# Worked Rounds on a Binder for an AraC-Type Domain

The target is a bacterial AraC-type arabinose-binding/dimerisation domain-containing protein.

Target sequence: MGNSTHQNTKYWLIPEFDNLELFRAKALRFSYARHSHPSYSIGIIEAGVGGNYYQGTTYLAPPKSVIFMNPEEAHTGYSAEELPLTYRMLYPSIDFIQQIAAEVQIDGFPYFRDAVVQNEVLSRSVFSLHAVLEYSQERLEQQSLLVEVLSAILLHHATLKTCSIRLNKEHQAVRLIKEYLPG

Starting binder sequence: MGFYFIIKQKGEEKEYELPDDIVEIEFEVEDDDVKVTAKDKDGNEYEFEFNDVDEDFKNRQMIRYRKQ

A model of the two together, with the target as the first chain:
């Protein structure tokens, strides 16, 4: 073929933020089987179009959109429209989100009803947060932006769910899902 | 609890365990070669290199969690 292919994925966690998991990928062409996560998922697309099949509906996420997934909800993930996908994800724990919710007077379990939100300002805020979490050497800067961005997300994009999430007693690293794929 | 990653070569998948205290894993794919670097919470670095990685596997997520 003659074309050189360069793909990069990075996964890391920050123990100080309740093992906040972070992921980024450059130029991936992929299709993941249906899976779920024990954490919330918040993501953005830098290039390409992300696809997500969720509860019988296909959601497409182009650049300038924000992706939301609730804990333990099954979904797929793939690069759509024959374009390589460059994207970033944050996976804040249920407990961490509860701490943020309490700080902004939200009583209950935040739930995202929309899997994809078209919002350039929010997308840029999530990108800036993700970049600070990757590259800043200042934990206080990371924490301040994390609280600021997640608080705004909860106040403006979440509703409340009073049901079964608290009944999930599985250990963070052990999942009931048959296949776990970060991304 | 530990991380592991999976590499497929010549049609065979193999699991590679990482130390329990890993906080960062990066995969760099160039053609059929995959370089894996990992860092633990103390800043120690681990590096693995794999050649002739199968084409159909390079476009898949290679990392998994494992509860011990």
């Amino acid at each position: 073929m003659g074309n050189s292919t360069h793909q990069n994925t990075k996964y890391w966690l920050i123990p100080e933020f309740d093992n906040l998991e972070l992921f980024r990928a450059k130029a991936l062409r992929f299709s993941y089987a249906r899976h779920s996560h024990p954490s919330y998922s918040i993501g953005i697309i830098e290039a390409g179009v992300g696809g997500n099949y969720y509860q019988g509906t296909t959601y497409l996420a182009p650049p300038k959109s924000v992706i939301f997934m609730n804990p333990e909800e099954a979904h797929t993930g793939y690069s759509a429209e024959e374009l390589p996908l460059t994207y970033r994800m944050l996976y804040p724990s249920i407990d961490f989100i509860q701490q943020i919710a309490a700080e902004v007077q939200i009583d209950g379990f935040p739930y995202f009803r929309d899997a994809v939100v078209q919002n350039e300002v929010l997308s840029r805020s999530v990108f800036s947060l993700h970049a600070v979490l990757e590259y800043s050497q200042e934990r206080l800067e990371q924490q301040s932006l994390l609280v600021e961005v997640l608080s705004a997300i909860l106040l403006h994009h979440a509703t409340l769910k009073t049901c079964s999430i608290r009944l999930n007693k599985e250990h963070q690293a052990v999942r009931l899902i048959k296949e776990y794929l970060p991304g | 609890m530990g991380f592991y990653f999976i590499i497929k070569q010549k049609g065979e998948e193999k699991e590679y365990e990482l130390p329990d205290d890993i906080v960062e894993i990066e995969f760099e794919v160039e053609d059929d070669d995959v370089k894996v670097t990992a860092k633990d919470k103390d800043g120690n670095e681990y590096e693995f290199e794999f050649n002739d990685v199968d084409e159909d596997f390079k476009n898949r997520q290679m990392i998994r969690y494992r509860k011990q």

Nothing here was measured in a laboratory: the structures are computed, and each effect is called from how a structure prediction model scores the interface, so every statement about binding is a prediction.

## 1. E28M and R60T

What happens when the binder's strand residue E28 becomes methionine (E28M) and its loop residue R60 becomes threonine (R60T)?

Result: The pair scores level with the starting design, which remains the running best. E28 hydrogen-bonds to the target's N8; M28 only grazes Q7 and N8. R60 has no steady partner, whereas T60 rests against the target's F30. Elsewhere, binder N59 loses its hydrogen bond to Q7 and Y65 loses its bond to E21. Methionine cannot replace glutamate's polar contact, but the new touch at F30 may compensate.

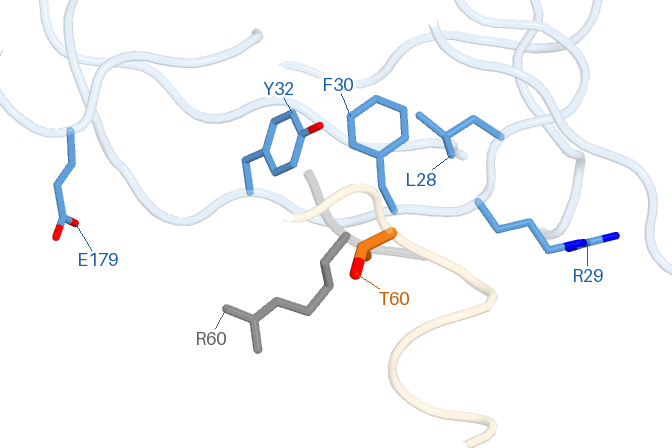
Close-up of R60T, with the old side chain gray, the new one orange, and target residues L28, R29, F30, Y32 and E179 blue. Throughout, dashed lines are the polar contacts of just the one model drawn; the text counts only contacts that most of the models share.

## 2. F3Y, N59D and R64K

Can the binder take tyrosine at strand position 3 (F3Y), aspartate at loop position 59 (N59D) and lysine at strand position 64 (R64K)?

Result: Again there is no real change in score, and the starting design stays in place. F3 packs against the target's L13, while Y3 merely brushes L13 and E21. N59 bonds to Q7 and lies against R29; D59 keeps only the R29 contact. Position 64 has no steady contact either way, and Y65 loses its bond to E21. Aspartate's negative charge suits positively charged R29, which may soften the loss at Q7.

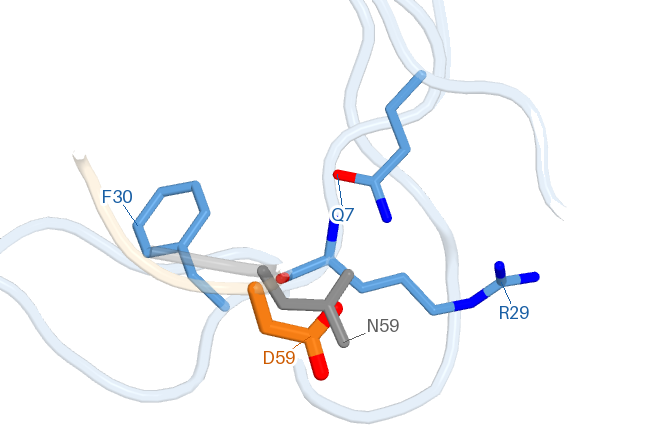
Close-up of N59D beside target residues Q7, R29 and F30.

## 3. E24Q and K58R

What follows if the binder's strand residue E24 loses its charge (E24Q) while loop residue K58 becomes arginine (K58R)?

Result: This design scores below the running best and is set aside. E24 packs on the target's K10 and W12 and forms a salt bridge with K10. Q24 keeps W12 but bonds to R139 instead, in a shifted pose. Position 58 trades a faint touch on Q7 for one on T9. Binder R60 gains packing on F23, and N59 loses its bond to Q7. A likely factor is that neutral glutamine cannot form a salt bridge with K10, though K58R is not ruled out.

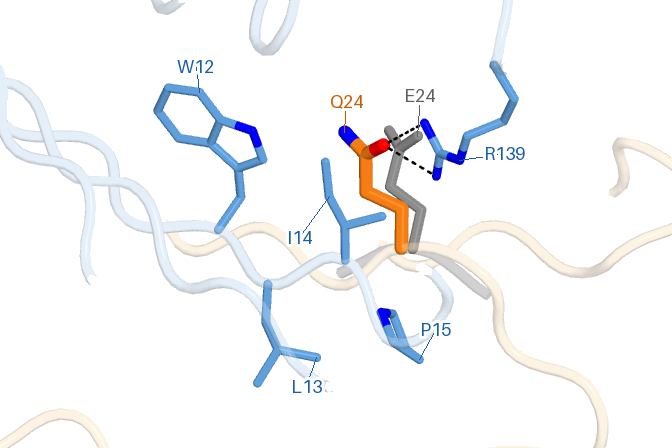
Close-up of E24Q, the old binder laid onto the new pose, with target residues W12, L13, I14, P15 and R139.

## 4. E28P and E30H

How does the binder's strand respond to proline at position 28 (E28P) together with histidine at position 30 (E30H)?

Result: It scores far below the running best, which is unchanged. P28 loses E28's hydrogen bond to the target's N8, and H30 packs on T5 where E30 packed on H6. The damage spreads: binder D31 loses both its backbone pairing with T5 and its side-chain bond to T5's backbone, and N59 loses Q7. Proline's rigid ring fits poorly in a strand, a plausible cause, but the two edits are not separated.

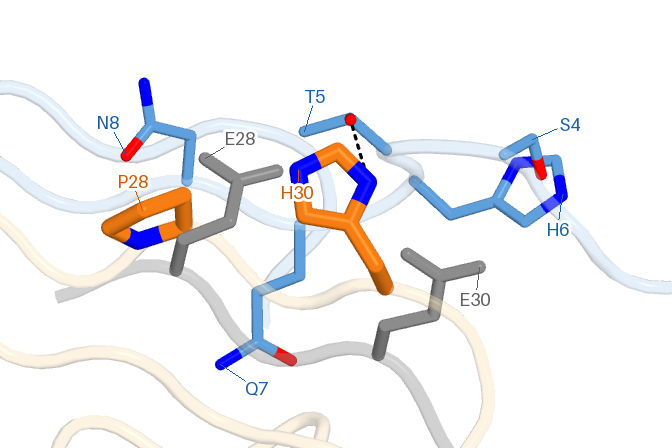
Close-up of E30H and E28P near target residues S4, T5, H6, Q7 and N8.

## 5. F3Q, D31S and I63K

Do polar replacements work at strand positions 3 and 63 (F3Q, I63K), with serine at loop position 31 (D31S)?

Result: The score hardly moves, so the starting design is kept. Q3 has no steady contact, losing F3's packing on the target's L13. S31 retains the backbone pairing with T5 but not D31's side-chain bond to T5's backbone or its packing on S4. K63 only skims Y11 and Y180, where I63 packs on Y11. The pose shifts, binder I25 now packs on Y11, and Y65 loses its bond to E21. I25's nonpolar contact may partly cover for I63.

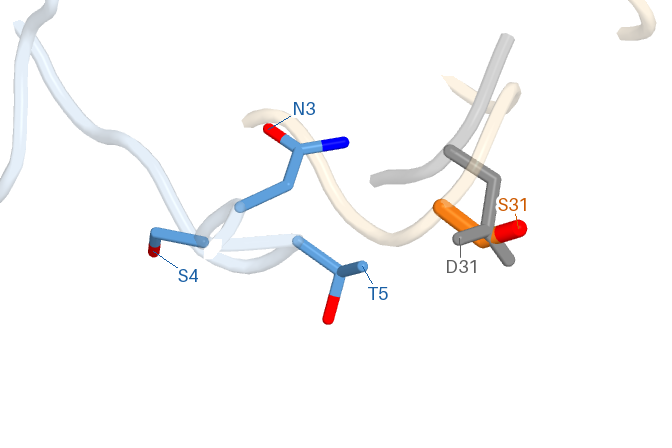
Close-up of D31S with target residues N3, S4 and T5.

## 6. E26D, N59I and K67W

What is the effect of shortening the binder's strand residue E26 (E26D) while loop residues N59 and K67 become isoleucine and tryptophan (N59I, K67W)?

Result: The trio scores below the running best and goes no further. E26 bonds to the target's N8 and packs on K10; D26 barely reaches T9 and K10. I59 gives up N59's bond to Q7 and its packing on R29, leaving a light touch on Y32. Position 67 has no steady contact before or after, and the pose shifts. Isoleucine's side chain cannot hydrogen-bond, which fits the loss at Q7, but no single edit can be blamed.

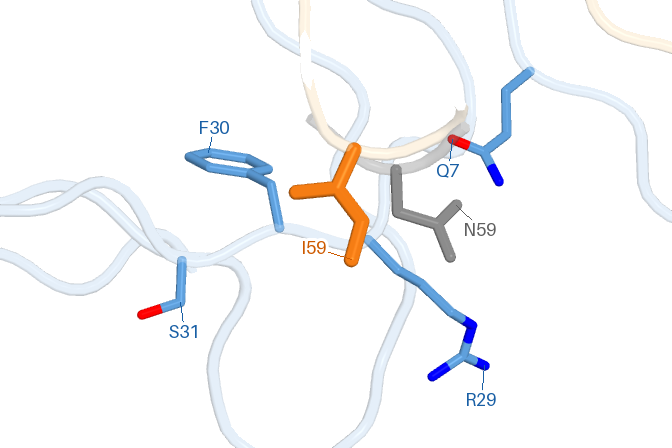
Close-up of N59I with target residues Q7, R29, F30 and S31.

## 7. E28L, Q61F and Y65K

Can the binder's strands accept leucine at 28 (E28L), phenylalanine at 61 (Q61F) and lysine at 65 (Y65K)?

Result: It comes out even with the running best, so nothing is carried forward. Binder L28 only grazes the target's Q7 and N8, without E28's bond to N8. F61 packs on the target's L28 rather than Y32. K65 swaps Y65's hydrogen bonds to Y11 and E21 for a salt bridge with E21, and D31 loses its side-chain bond to T5's backbone. Lysine's positive charge suits E21, perhaps balancing some of the losses.

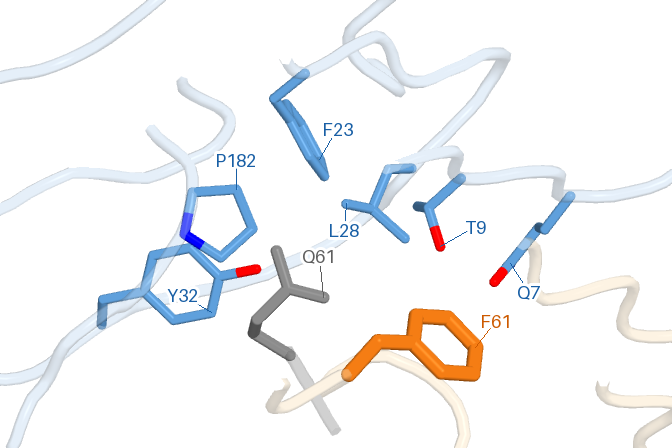
Close-up of Q61F with target residues Q7, T9, F23, L28, Y32 and P182.

## 8. E26D and R64N

What does aspartate do at the binder's strand position 26 (E26D) when strand residue R64 becomes asparagine (R64N)?

Result: The score falls below the running best, which stands. D26 keeps E26's hydrogen bond to the target's N8 but loses the packing on K10. Position 64 makes no steady contact in either version. The pose shifts and Y65 loses its bond to E21. Aspartate is shorter than glutamate, so reduced reach toward K10 is a reasonable explanation, and it also fits round 6.

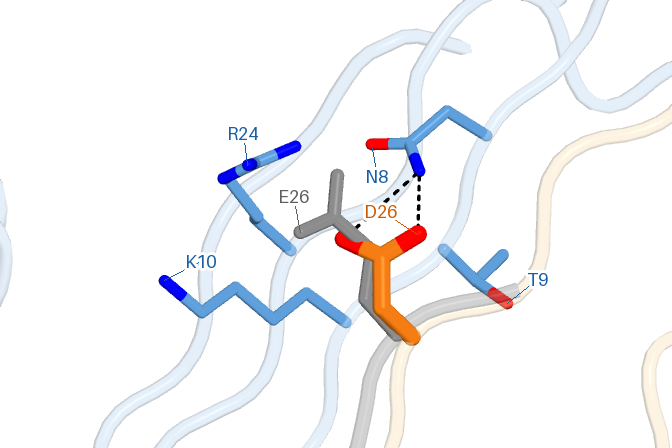
Close-up of E26D with target residues N8, T9, K10 and R24.

## 9. F27M, E47V and R60P

What changes when the binder's strand residues F27 and E47 become methionine and valine (F27M, E47V) and loop residue R60 becomes proline (R60P)?

Result: This design scores above the running best and replaces it. P60 packs on the target's T9, F23, L28 and Y32, where R60 had no steady contact. M27 keeps the backbone pairing with T9 but loses the backbone bond to N8; position 47 touches nothing. In the shifted pose, E26 packs on N8 instead of K10, and K58's backbone bonds to Q7. N59 loses Q7 and I63 loses Y11. Proline's nonpolar surface suits this partly aromatic patch, a likely contributor, though the trio is not separated.

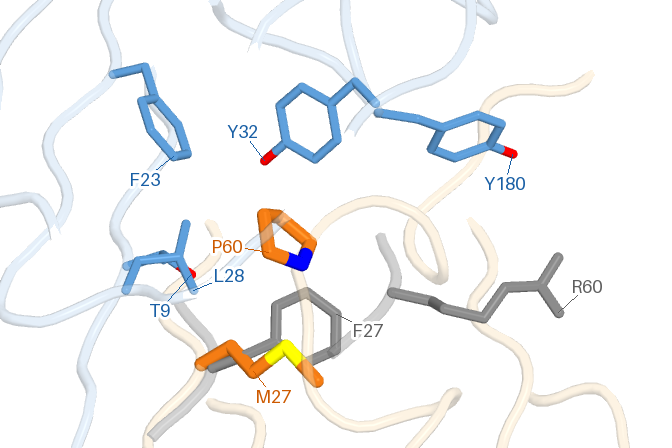
Close-up of R60P and F27M, the old binder laid onto the new pose, with target residues T9, F23, L28, Y32 and Y180.

## 10. I25V and E28D

Starting from the round 9 design, what do a smaller strand residue at 25 (I25V) and a shorter acid at 28 (E28D) do to the binder?

Result: The pair scores above the running best and becomes the new one. V25 preserves the backbone pairing with the target's Y11. E28 only grazes Q7 and N8 in the round 9 design, whereas D28 hydrogen-bonds to N8. The pose shifts: F3 gains packing on W12 and L13, and E26 regains K10. In exchange, K58's backbone loses Q7 and P60 loses T9. Aspartate's polar side chain suits N8, but I25V may share the credit.

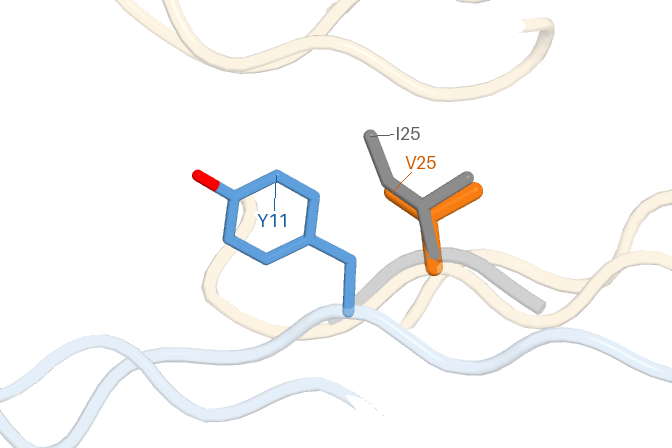
Close-up of I25V with target residue Y11.

## 11. F3L and E24Q

How does the new running best respond when the binder's strand residues F3 and E24 become leucine and glutamine (F3L, E24Q)?

Result: It scores far below, and the round 10 design is retained. F3 packs on the target's Y11, W12 and L13; L3 hardly meets Y11. Q24 still packs on K10 and W12 but has no salt bridge with K10. The pose shifts, E26 loses K10 and R24, and Y65 loses Y11, while N59 gains F30 and P60 gains T9. Losing an aromatic ring and a negative charge together offers a plausible reason, without showing which matters more.

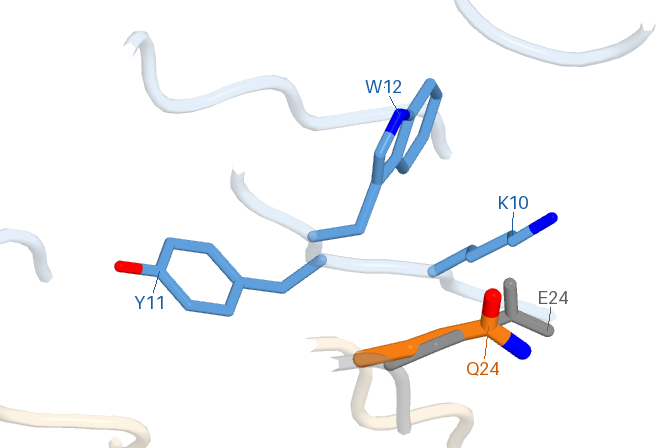
Close-up of E24Q with target residues K10, Y11 and W12.

## 12. E13I and M62Q

Does it matter if the binder's strand residue E13 becomes isoleucine (E13I) and strand residue M62 becomes glutamine (M62Q)?

Result: Yes: the design scores above the running best and takes its place. Yet position 13 has no steady target contact before or after, and Q62 adds only a faint touch on the target's Y32. Elsewhere, E30 gains packing on H6 while Q61 loses Y32. These small exchanges do not explain the gain.

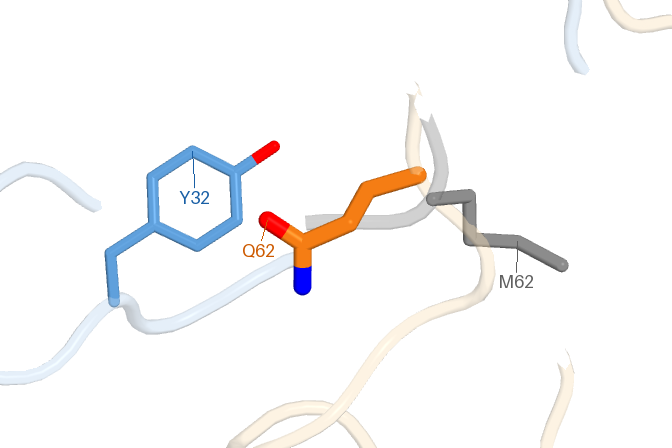
Close-up of M62Q with target residue Y32.

## 13. F3L and Q68R

With the round 12 design as the base, what happens when the binder's F3 becomes leucine (F3L) and its final loop residue becomes arginine (Q68R)?

Result: The score drops far below the running best, which is kept. L3 packs on the target's Y11 but loses F3's contacts with W12 and L13. Position 68 touches nothing in either version. The pose shifts, and binder F57 loses its packing on R29 and backbone pairing with S31. P60 trades Y32 for T9 and L28, and Q61 gains Y32. Leucine lacks phenylalanine's aromatic ring, which may leave W12 poorly covered.

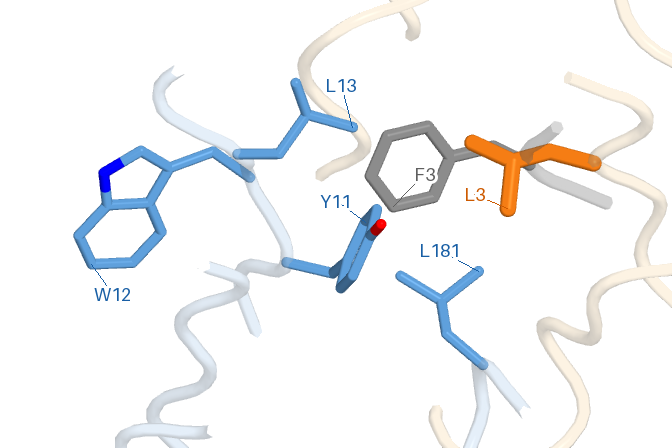
Close-up of F3L with target residues Y11, W12, L13 and L181.

## 14. M27L and Q62V

Can leucine stand in for methionine at the binder's strand position 27 (M27L), with valine at strand position 62 (Q62V)?

Result: The pair lands far below the running best and is dropped. L27 keeps the backbone pairing with the target's T9, while V62 loses Q62's faint touch on Y32. F57 again loses R29 and S31, and I63 loses T9. P60 gains T9, F23 and L28, evidently without rescuing the score. The local contacts do not explain so large a fall.

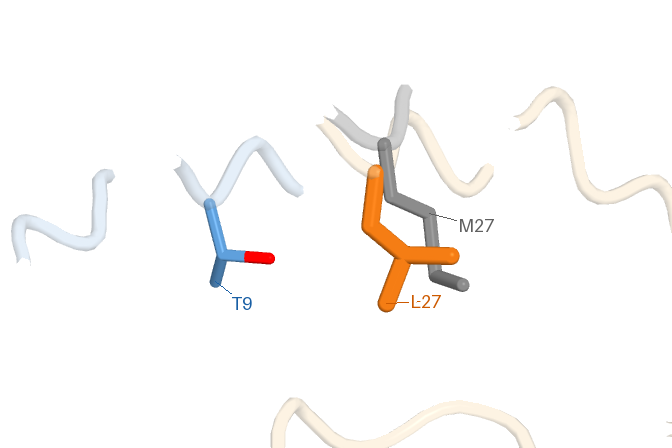
Close-up of M27L with target residue T9.

## 15. V29I and I63S

What if the binder's strand residue V29 grows to isoleucine (V29I) while strand residue I63 becomes serine (I63S)?

Result: It scores far below the running best, so the round 12 design stands. I29 keeps the backbone pairing with the target's Q7 and adds packing there. S63 barely touches Y11, where I63 packs on T9 and Y11. The pose shifts: F57 loses R29 and S31, Y65 loses Y11, M27's backbone gains N8, and R64 gains Y11. Serine is smaller and more polar than isoleucine, a likely weakness here, though V29I is not cleared.

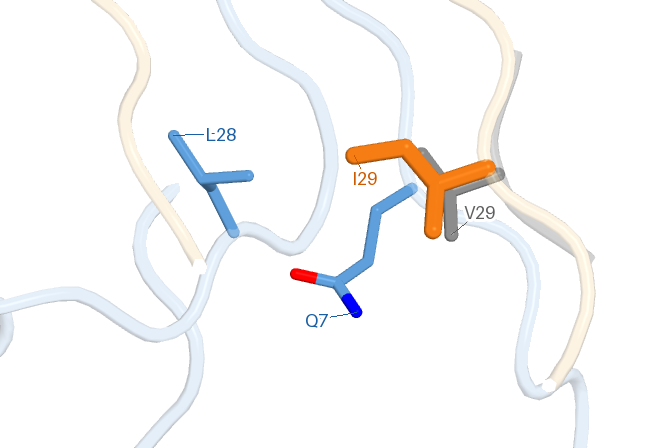
Close-up of V29I with target residues Q7 and L28.

## The final design

The round 12 design is the overall best, scoring far above the start. It carries E13I, I25V, F27M, E28D, E47V, R60P and M62Q.

Final binder sequence: MGFYFIIKQKGEIKEYELPDDIVEVEMDVEDDDVKVTAKDKDGNEYVFEFNDVDEDFKNPQQIRYRKQ

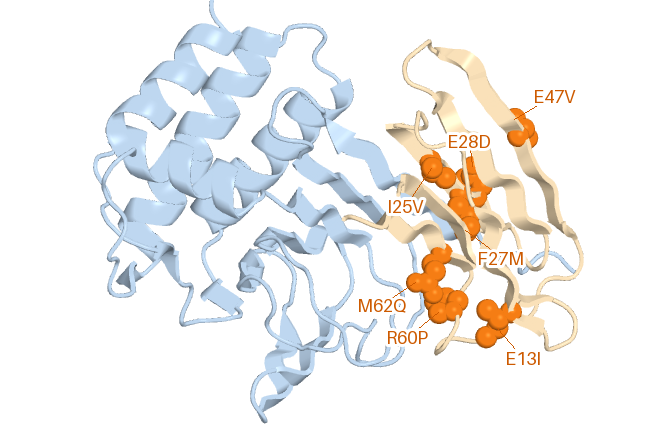
The whole final complex, with the target pale blue, the binder pale orange, and side chains that differ from the start shown as orange spheres.

## What this target wants from a binder

The predictions favor a binder strand, residues 23 to 31, whose backbone pairs with the target's strand from Q7 to L13. Pairing alone is not enough: M27L and V29I preserve it in designs that score far below.

Along that strand, acids suit the target's K10. Glutamate is favored at 24, where both designs with glutamine score lower, and at 26, where both with aspartate do. Position 28 is more forgiving: methionine and leucine are neutral in their sets, aspartate belongs to an improvement, and proline is best avoided.

At position 3, phenylalanine is favored once it covers Y11, W12 and L13. Tyrosine and glutamine cost little in the starting pose, where F3 meets only L13, but both later designs with leucine fall far below.

Around the edge, the predictions favor proline at 60 near Y32 and a nonpolar residue at 63 against T9 and Y11, although lysine at 63 is neutral early on. F57 deserves protection: its contacts with R29 and S31 vanish in rounds 13 to 15, all far below. It is never edited itself, so this is an association. Near E21, Y65 packs and K67 forms a salt bridge in the final design; lysine at 65 is also tolerated at the start.

Most edits arrive together, so these preferences are best treated as leads to test one at a time.